Changing a nanobody against fluorescence recovery protein

The target was bacterial fluorescence recovery protein: MQHSTWTEAEKKIARRVFNAALQRELVQVMAEFKRRAAGASDPDDMWSVQEYLAETRRQIDTKYDFRYSQLLIVFGRLLRENSIEEGDLSGLSDEKLRYVRSVASL

The starting nanobody, numbered sequentially along its chain: EVQLVESGGGLVQPGGSLTLSCAASGFTSRFDTMAWYRQAPGKKRELVAAIGFLGTAKYMDSVKGRFTISRDNAKNSVYLQMNSLRAEDTAVYYCARRDPENDGSTSWGQGTLVTVSS

Modelled complex:
């Protein structure tokens, strides 16, 4: 709400950080999928891997919300999860950085 | 400029099926939500189905199990497979794209009419 104004420079930073975090998370999901698939020994393990992928896809589609009104919440969550570092957001206004920190402390 | 072009509407009998298609162009964002809305005469436009960029689908209750939304990101297209159609599914169906870079503003197609009647 109070952070709905984004400069073009800030939008570029946001897009870069968001895309990089999403790509890193997808790489991690791929690695976990491979680990689970390699460990599969029963036919039921196939269905467990499918369930893992379906739930993970749902969680990622929900977490990565690139609306500017929601981005500070997304970045706060990513910071809390150690998926990004605060330095990655260098160039956002001090007000936006303070909001991201407050969300990350929740 | 974002352009959304729907096709596949028509007249169909109750219990029948149709596939709606929407071709999207004029954007480069990869994080959009695509959706189908519908509007029957005298009613408000309502969300029918939405699909996230990784393919997570959501549906209104009355269409669950009958309709399937899918997307093909290589073709910038979204589809709505409509099975077991009922008279209450009669509406103009609109393809919609939520543009994440414009704070989720919605781009709309012109609509395609679906009529379910004997």
């Amino acid at each position: 709400m109070q952070h709905s104004t984004w400069t073009e420079a800030e939008k570029k930073i946001a897009r870069r950080v968001f895309n990089a975090a999403l790509q890193r998370e997808l790489v991690q999901v791929m690695a976990e999928f491979k680990r689970r698939a390699a460990g599969a020994s029963d036919p039921d393990d196939m269905w467990s891997v499918q369930e893992y992928l379906a739930e993970t896809r749902r969680q990622i589609d929900t977490k990565y919300d690139f609306r500017y009104s929601q981005l500070l919440i997304v970045f706060g969550r990513l910071l809390r999860e150690n998926s990004i570092e605060e330095g990655d957001l260098s160039g956002l206004s001090d007000e936006k950085l303070r909001y991201v920190r407050s969300v990350a402390s929740l | 400029e974002v352009q959304l072009v729907e096709s596949g509407g028509g007249l169909v009998q109750p219990g029948g099926s149709l596939t709606l298609s929407c071709a999207a162009s004029g954007f480069t964002s990869r994080f959009d939500t695509m959706a189908w809305y519908r509007q029957a005469p005298g009613k408000k436009r309502e969300l029918v189905a939405a699909i996230g960029f990784l393919g997570t689908a959501k549906y209104m209750d009355s269409v669950k199990g009958r309709f399937t939304i899918s997307r093909d990101n290589a073709k910038n297209s979204v589809y709505l497979q409509m099975n077991s159609l009922r008279a209450e599914d009669t509406a103009v169906y609109y393809c919609a794209r939520r543009d994440p870079e414009n704070d989720g503003s919605t781009s709309w197609g012109q609509g395609t009419l679906v009529t379910v009647s004997s």

Nothing here was measured; every structure and every effect on binding is a prediction.

Step 1. Relative to the starting design, A57T and P100D made the nanobody a far poorer predicted binder, with no reliable pose. In the binder, Ala57 had made no steady contact, while Pro100 in CDR3 had rested against target Phe66. A charged aspartate may suit that aromatic surface poorly, although neither change was tested alone. The starting design remained the current lead.

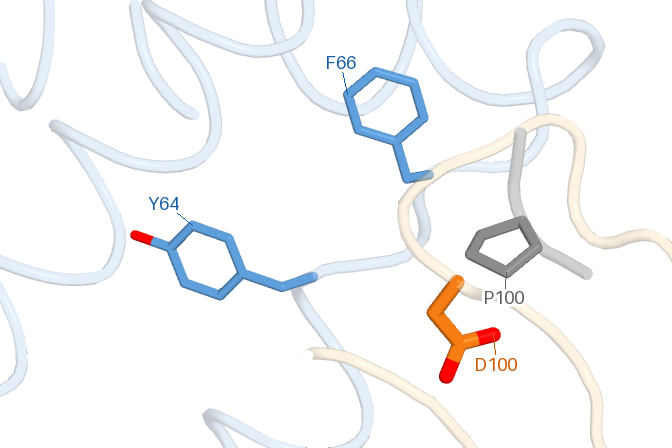
P100D beside target Tyr64 and Phe66, with the old side chain gray, the new one orange and target residues blue. Only one of the repeated predictions is pictured each time, with dashes for its possible hydrogen bonds; a bond that most other predictions lack is treated as absent in the text.

Step 2. Per the model, F53M, L54F and G104Y sharply lowered affinity, and they were dropped. Binder Phe53 and Leu54 had made backbone hydrogen bonds to target Asp61, with Phe53 against target Leu22 and Leu54 against target Arg57, Ile60 and Asp61. Binder Gly104 had only grazed target Arg67. The variant could not be placed convincingly, perhaps because the new side chains disturbed the fit of CDR2.

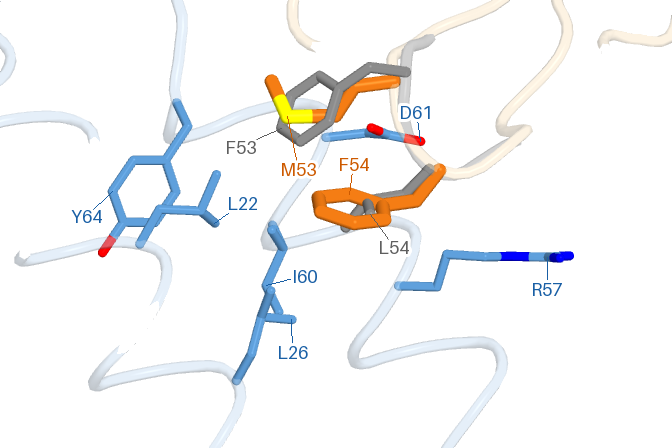
L54F and F53M with target Leu22, Leu26, Arg57, Ile60 and Asp61.

Step 3. The binder bearing F31W, L54R and E101V was predicted to stick far worse than the current lead, and its pose was uncertain. Binder Phe31 had lain against target Phe18, Asn19, Leu22 and Phe66. Valine could not keep binder Glu101's salt bridge to target Arg15, and arginine at binder position 54 would bring positive charge toward target Arg57. Any of these changes could have contributed.

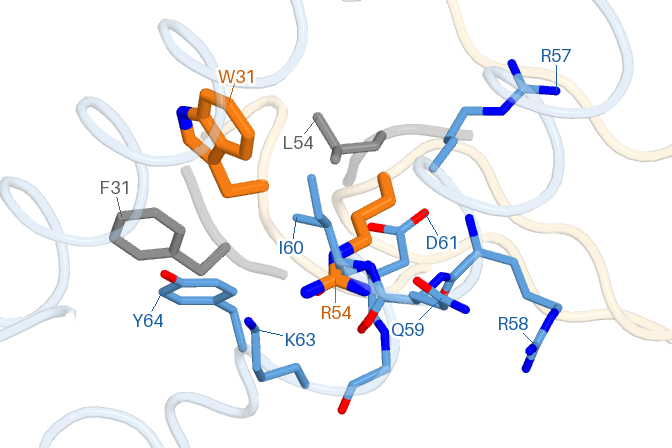
F31W and L54R, overlaid on the earlier pose, with target Arg57 through Tyr64.

Step 4. G104Y, S105K and T106L marked a large predicted regression from the current lead, leaving no dependable pose. Binder Gly104 had merely brushed target Arg67, and binder Ser105 and Thr106 had no lasting contacts, so the old interface did not explain the loss.

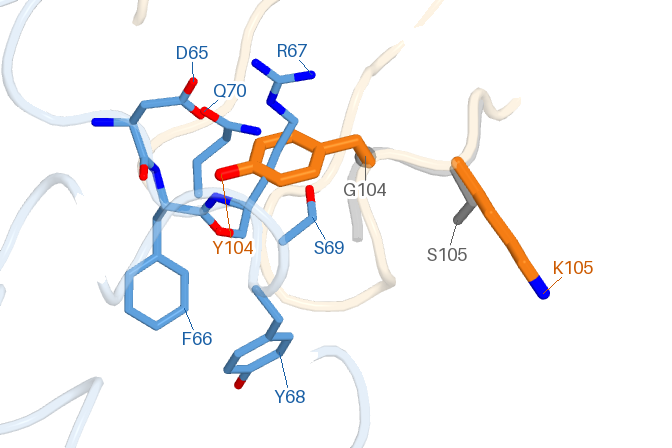
G104Y and S105K, overlaid on the earlier pose, with target Asp65 through Gln70.

Step 5. Compared with the current lead, G52N, F53I and D103S gave a much poorer modelled binder with no settled pose. Binder Asp103 had hydrogen-bonded to target Ser69 and the backbone of target Tyr68, which a shorter serine might not reach. The other changes removed the ring facing target Leu22 and added a side chain near target Asp61.

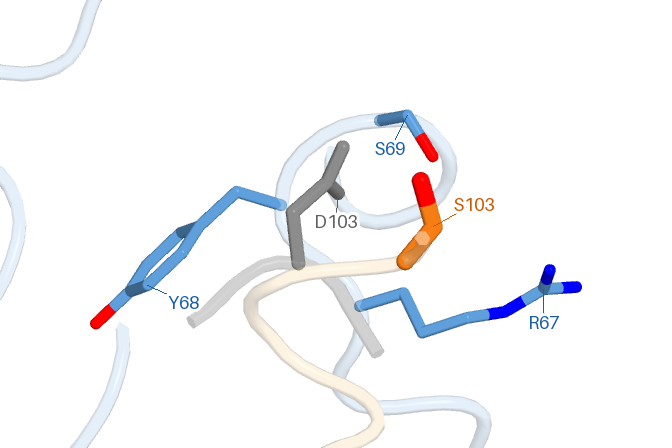
D103S, overlaid on the earlier pose, with target Arg67, Tyr68 and Ser69.

Step 6. According to the model, T33V and G52K boosted affinity, and this variant became the current lead. Binder Lys52 packed against target Asp61, which glycine had scarcely reached, plausibly placing a helpful positive charge by the acid. Binder position 33 still made no steady contact. Elsewhere, binder Glu101 gained contact with target Tyr68, while binder Phe53 lost its hold on target Leu22 and Asp61.

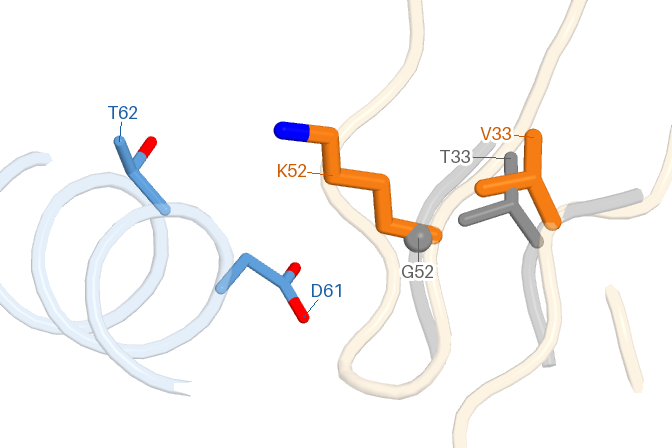
G52K and T33V with target Asp61 and Thr62.

Step 7. The binder carrying F31L and S105K was expected to stick better than the current lead, and both changes were kept. Neither new residue touched the target steadily, so the packing of binder Phe31 was lost. However, binder Arg98 gained a salt bridge to target Asp65 and contact with target Arg67. These may have outweighed further losses, between binder Glu101 and target Phe66 and between binder Asp103 and the backbone of target Ser69.

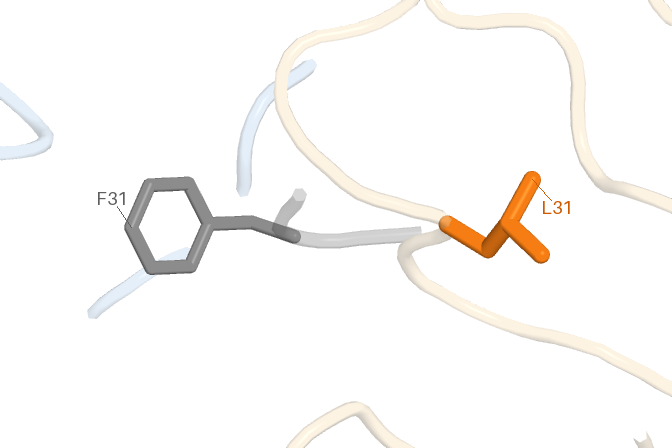
F31L, with the old binder overlaid on the new pose and no target residue close enough to draw.

Step 8. R30S and F53L amounted to a predicted regression, and the current lead stayed. Binder Arg30 had leaned on target Phe18, a contact the small serine did not keep. Binder Phe53 had by now regained its earlier contacts; leucine preserved the backbone hydrogen bond to target Asp61 but lost target Leu22. Reduced coverage of this hydrophobic patch was a likely cost.

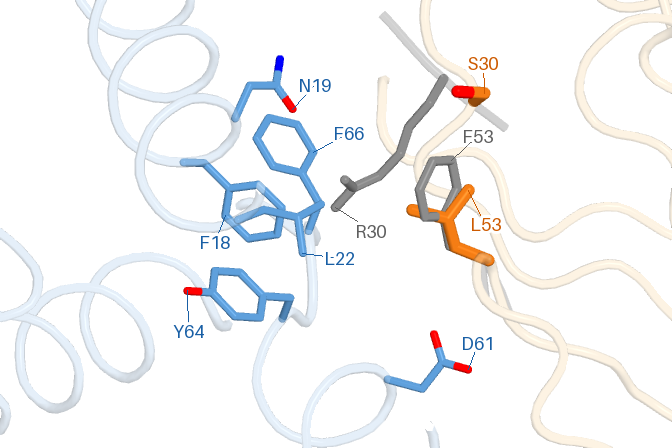
F53L and R30S with target Phe18, Asn19, Leu22 and Asp61.

Step 9. Relative to the current lead, G55N, R98E and D103R made a far poorer predicted binder that lacked a credible pose. Glutamate at binder position 98 would repel target Asp65, the former salt bridge partner. The other changes may have disrupted the hydrogen bonds from binder Gly55's backbone to target Asp61 and from binder Asp103 to target Ser69.

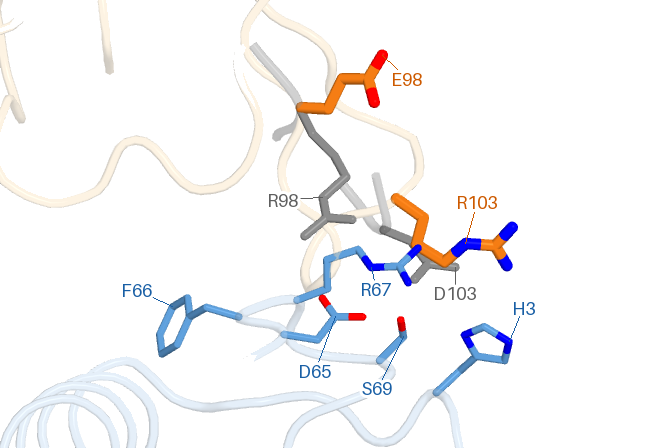
R98E and D103R, overlaid on the earlier pose, with target Asp65, Phe66, Arg67 and Ser69.

Step 10. Per the model, K52E and L54R greatly lowered affinity, and no clear pose emerged. Binder Lys52 had sat against target Asp61, and binder Leu54 against target Leu26, Arg57, Ile60 and Asp61. Both changes probably brought like charges together, glutamate by the target's aspartate and arginine by its arginine, while the second also sacrificed hydrophobic packing.

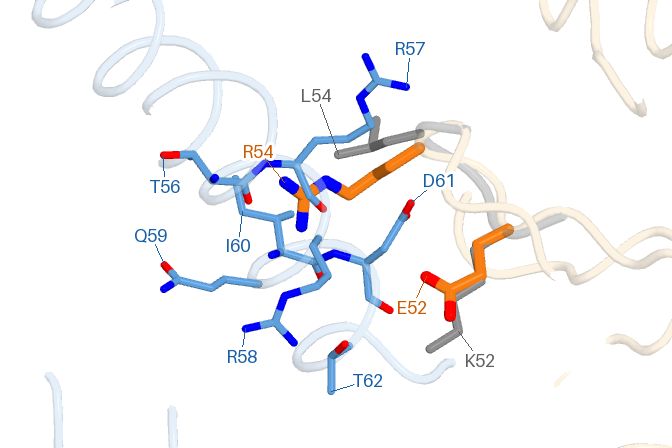
L54R and K52E, overlaid on the earlier pose, with target Thr56 through Thr62.

Step 11. The binder bearing R30Y, L54Y and T56K was computed to stick far worse than the current lead and could not be positioned reliably. Binder Arg30 had contacted target Phe18, and the hydroxyl of binder Thr56 had hydrogen-bonded to target Asp61. Lysine may have been too long to replace that bond, and tyrosine too bulky for binder Leu54's niche.

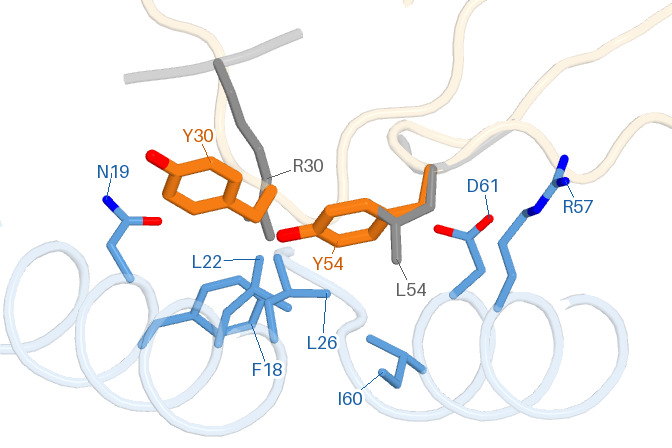
R30Y and L54Y, overlaid on the earlier pose, with target Phe18, Leu26, Arg57, Ile60 and Asp61.

Step 12. T56V and D103Q registered as a large predicted regression from the current lead. Binder Val56 lay against target Arg57, Arg58 and Asp61 and kept its backbone hydrogen bond, but lacked threonine's hydroxyl for the side-chain bond to target Asp61. Binder Gln103 only skimmed target Ser69, where aspartate had hydrogen-bonded. Extra packing apparently could not replace these polar contacts.

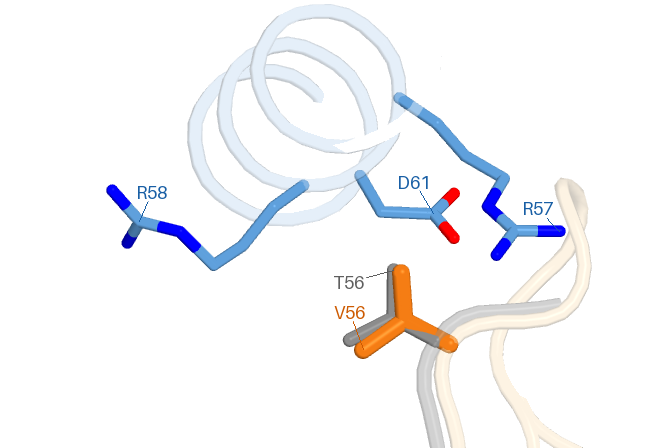
T56V with target Arg57, Arg58 and Asp61.

Step 13. Against the current lead, S29F, D32S and F53L made a better predicted binder, and all were carried forward. Binder Asp32 had hydrogen-bonded to the backbone of target Phe66 but sat near the negative target Asp65; serine gave up the bond and presumably relieved the repulsion. Binder Leu53 met target Phe18 and kept its backbone bond to target Asp61, binder Leu31 gained target Arg15, and binder Phe29 made no steady contact. F53L had also appeared in step 8, so it could not simply be credited with the gain.

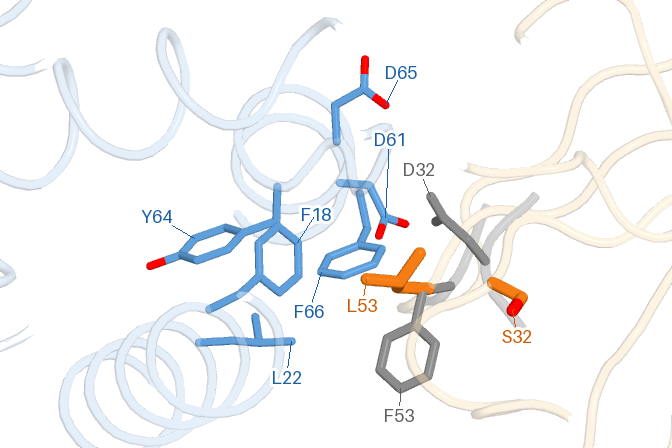
F53L and D32S with target Phe18, Leu22, Asp61, Asp65 and Phe66.

Step 14. In the model, T28Y, T56E and P100D lowered affinity, and they were discarded. Binder Tyr28 gained packing with target Arg15, and binder Glu56 formed a salt bridge with target Arg57. Those gains apparently did not offset the loss of binder Thr56's side-chain bond to target Asp61, binder Pro100's contact with target Phe66 and backbone bond to target Tyr68, and binder Arg98's salt bridge.

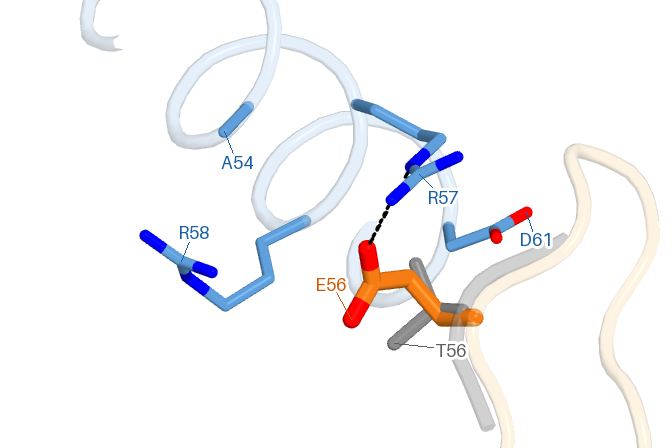
T56E with target Ala54, Arg57, Arg58 and Asp61.

Step 15. The binder with L31F, K52G and K105P was predicted to stick worse than the current lead. Restoring binder Gly52 removed most contact with target Asp61. Binder Phe31 touched target Phe18 and Asn19, whereas leucine had spanned target Arg15, Phe18 and Phe66. Binder Pro105, like the lysine before it, had no steady contact, though it may have constrained CDR3.

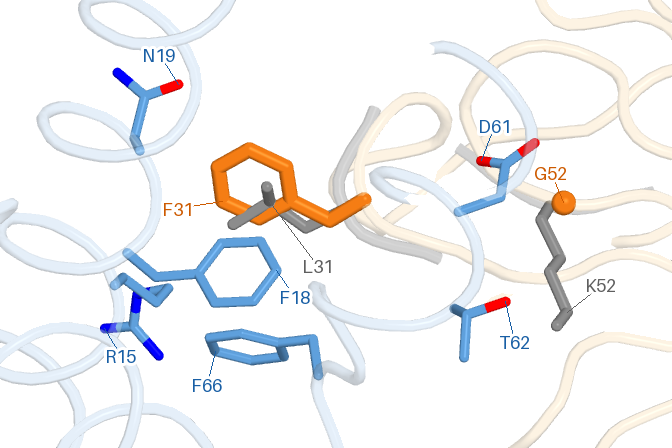
L31F and K52G with target Arg15, Phe18, Asn19, Asp61 and Phe66.

Step 16. R30H and P100L came out as a computed regression from the current lead. Binder His30 preserved the hydrogen bond that arginine now made to target Asn19. Binder Leu100 lost proline's contacts with target Phe66 and Tyr68, and binder Arg98 disengaged from target Asp65 and Arg67. This suggested, without isolating the cause, that the rigid proline helped position CDR3.

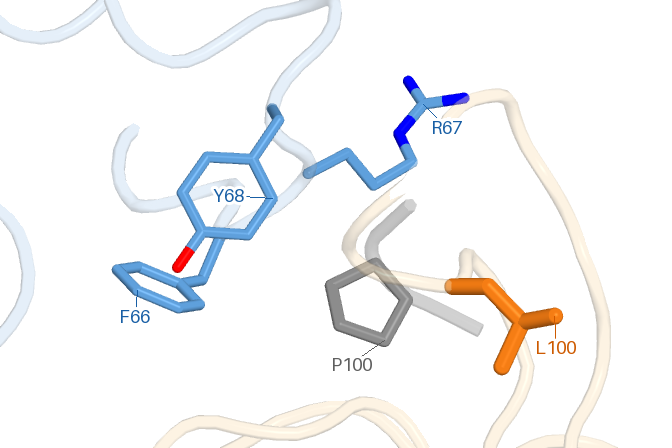
P100L with target Phe66, Arg67 and Tyr68.

Step 17. Relative to the current lead, N102D, G104Y and T106L made a better predicted binder and were kept. None of these positions contacted the target steadily before or after, so direct contacts did not explain the gain. G104Y and T106L had fared badly in step 4, which suggested that their effect depended on the surrounding sequence.

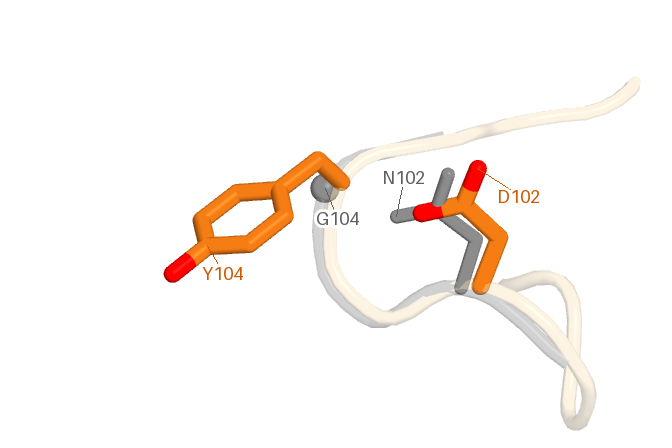
N102D and G104Y, with no target residue close enough to draw.

The best design was that of step 17, which combined the changes from steps 6, 7, 13 and 17. It had a confidently modelled interface and was predicted to bind far better than the start: EVQLVESGGGLVQPGGSLTLSCAASGFTFRLSVMAWYRQAPGKKRELVAAIKLLGTAKYMDSVKGRFTISRDNAKNSVYLQMNSLRAEDTAVYYCARRDPEDDYKLSWGQGTLVTVSS

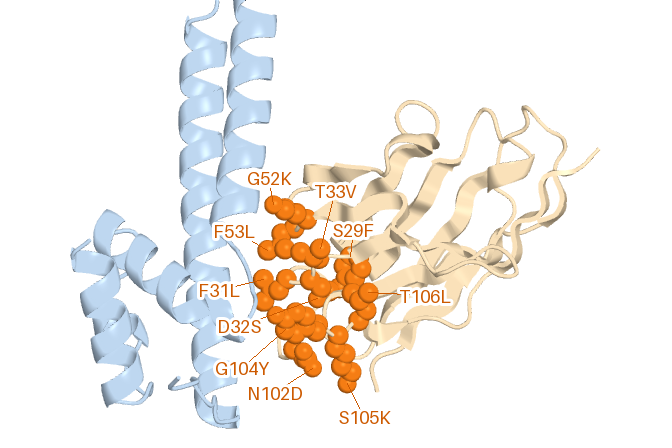
The final complex, with the target pale blue, the binder pale orange and side chains that differ from the start as orange spheres.

The predictions favored a CDR2 wrapped around target Asp61. On the binder, that meant a positive Lys52, backbone hydrogen bonds from positions 53 to 56, and the hydroxyl of Thr56. Aliphatic side chains supplied nearby packing: binder Leu54 against target Leu26 and Ile60, and binder Leu31 and Leu53 against target Phe18. Binder Arg30 added a hydrogen bond to target Asn19, and the preferred design had a neutral residue at binder position 32.

In CDR3, the predictions favored binder Arg98 paired with target Asp65, and binder Pro100 against target Phe66 and Tyr68. Acidic side chains completed the final interface, with binder Glu101 bridging to target Lys11 and binder Asp103 engaging target Arg67 and Ser69.

They disfavored binders with arginine or an aromatic ring at 54, an acid at 52 or 98, or a replacement for Thr56, Pro100 or Asp103. Because changes always came in groups, each of these preferences remains an inference.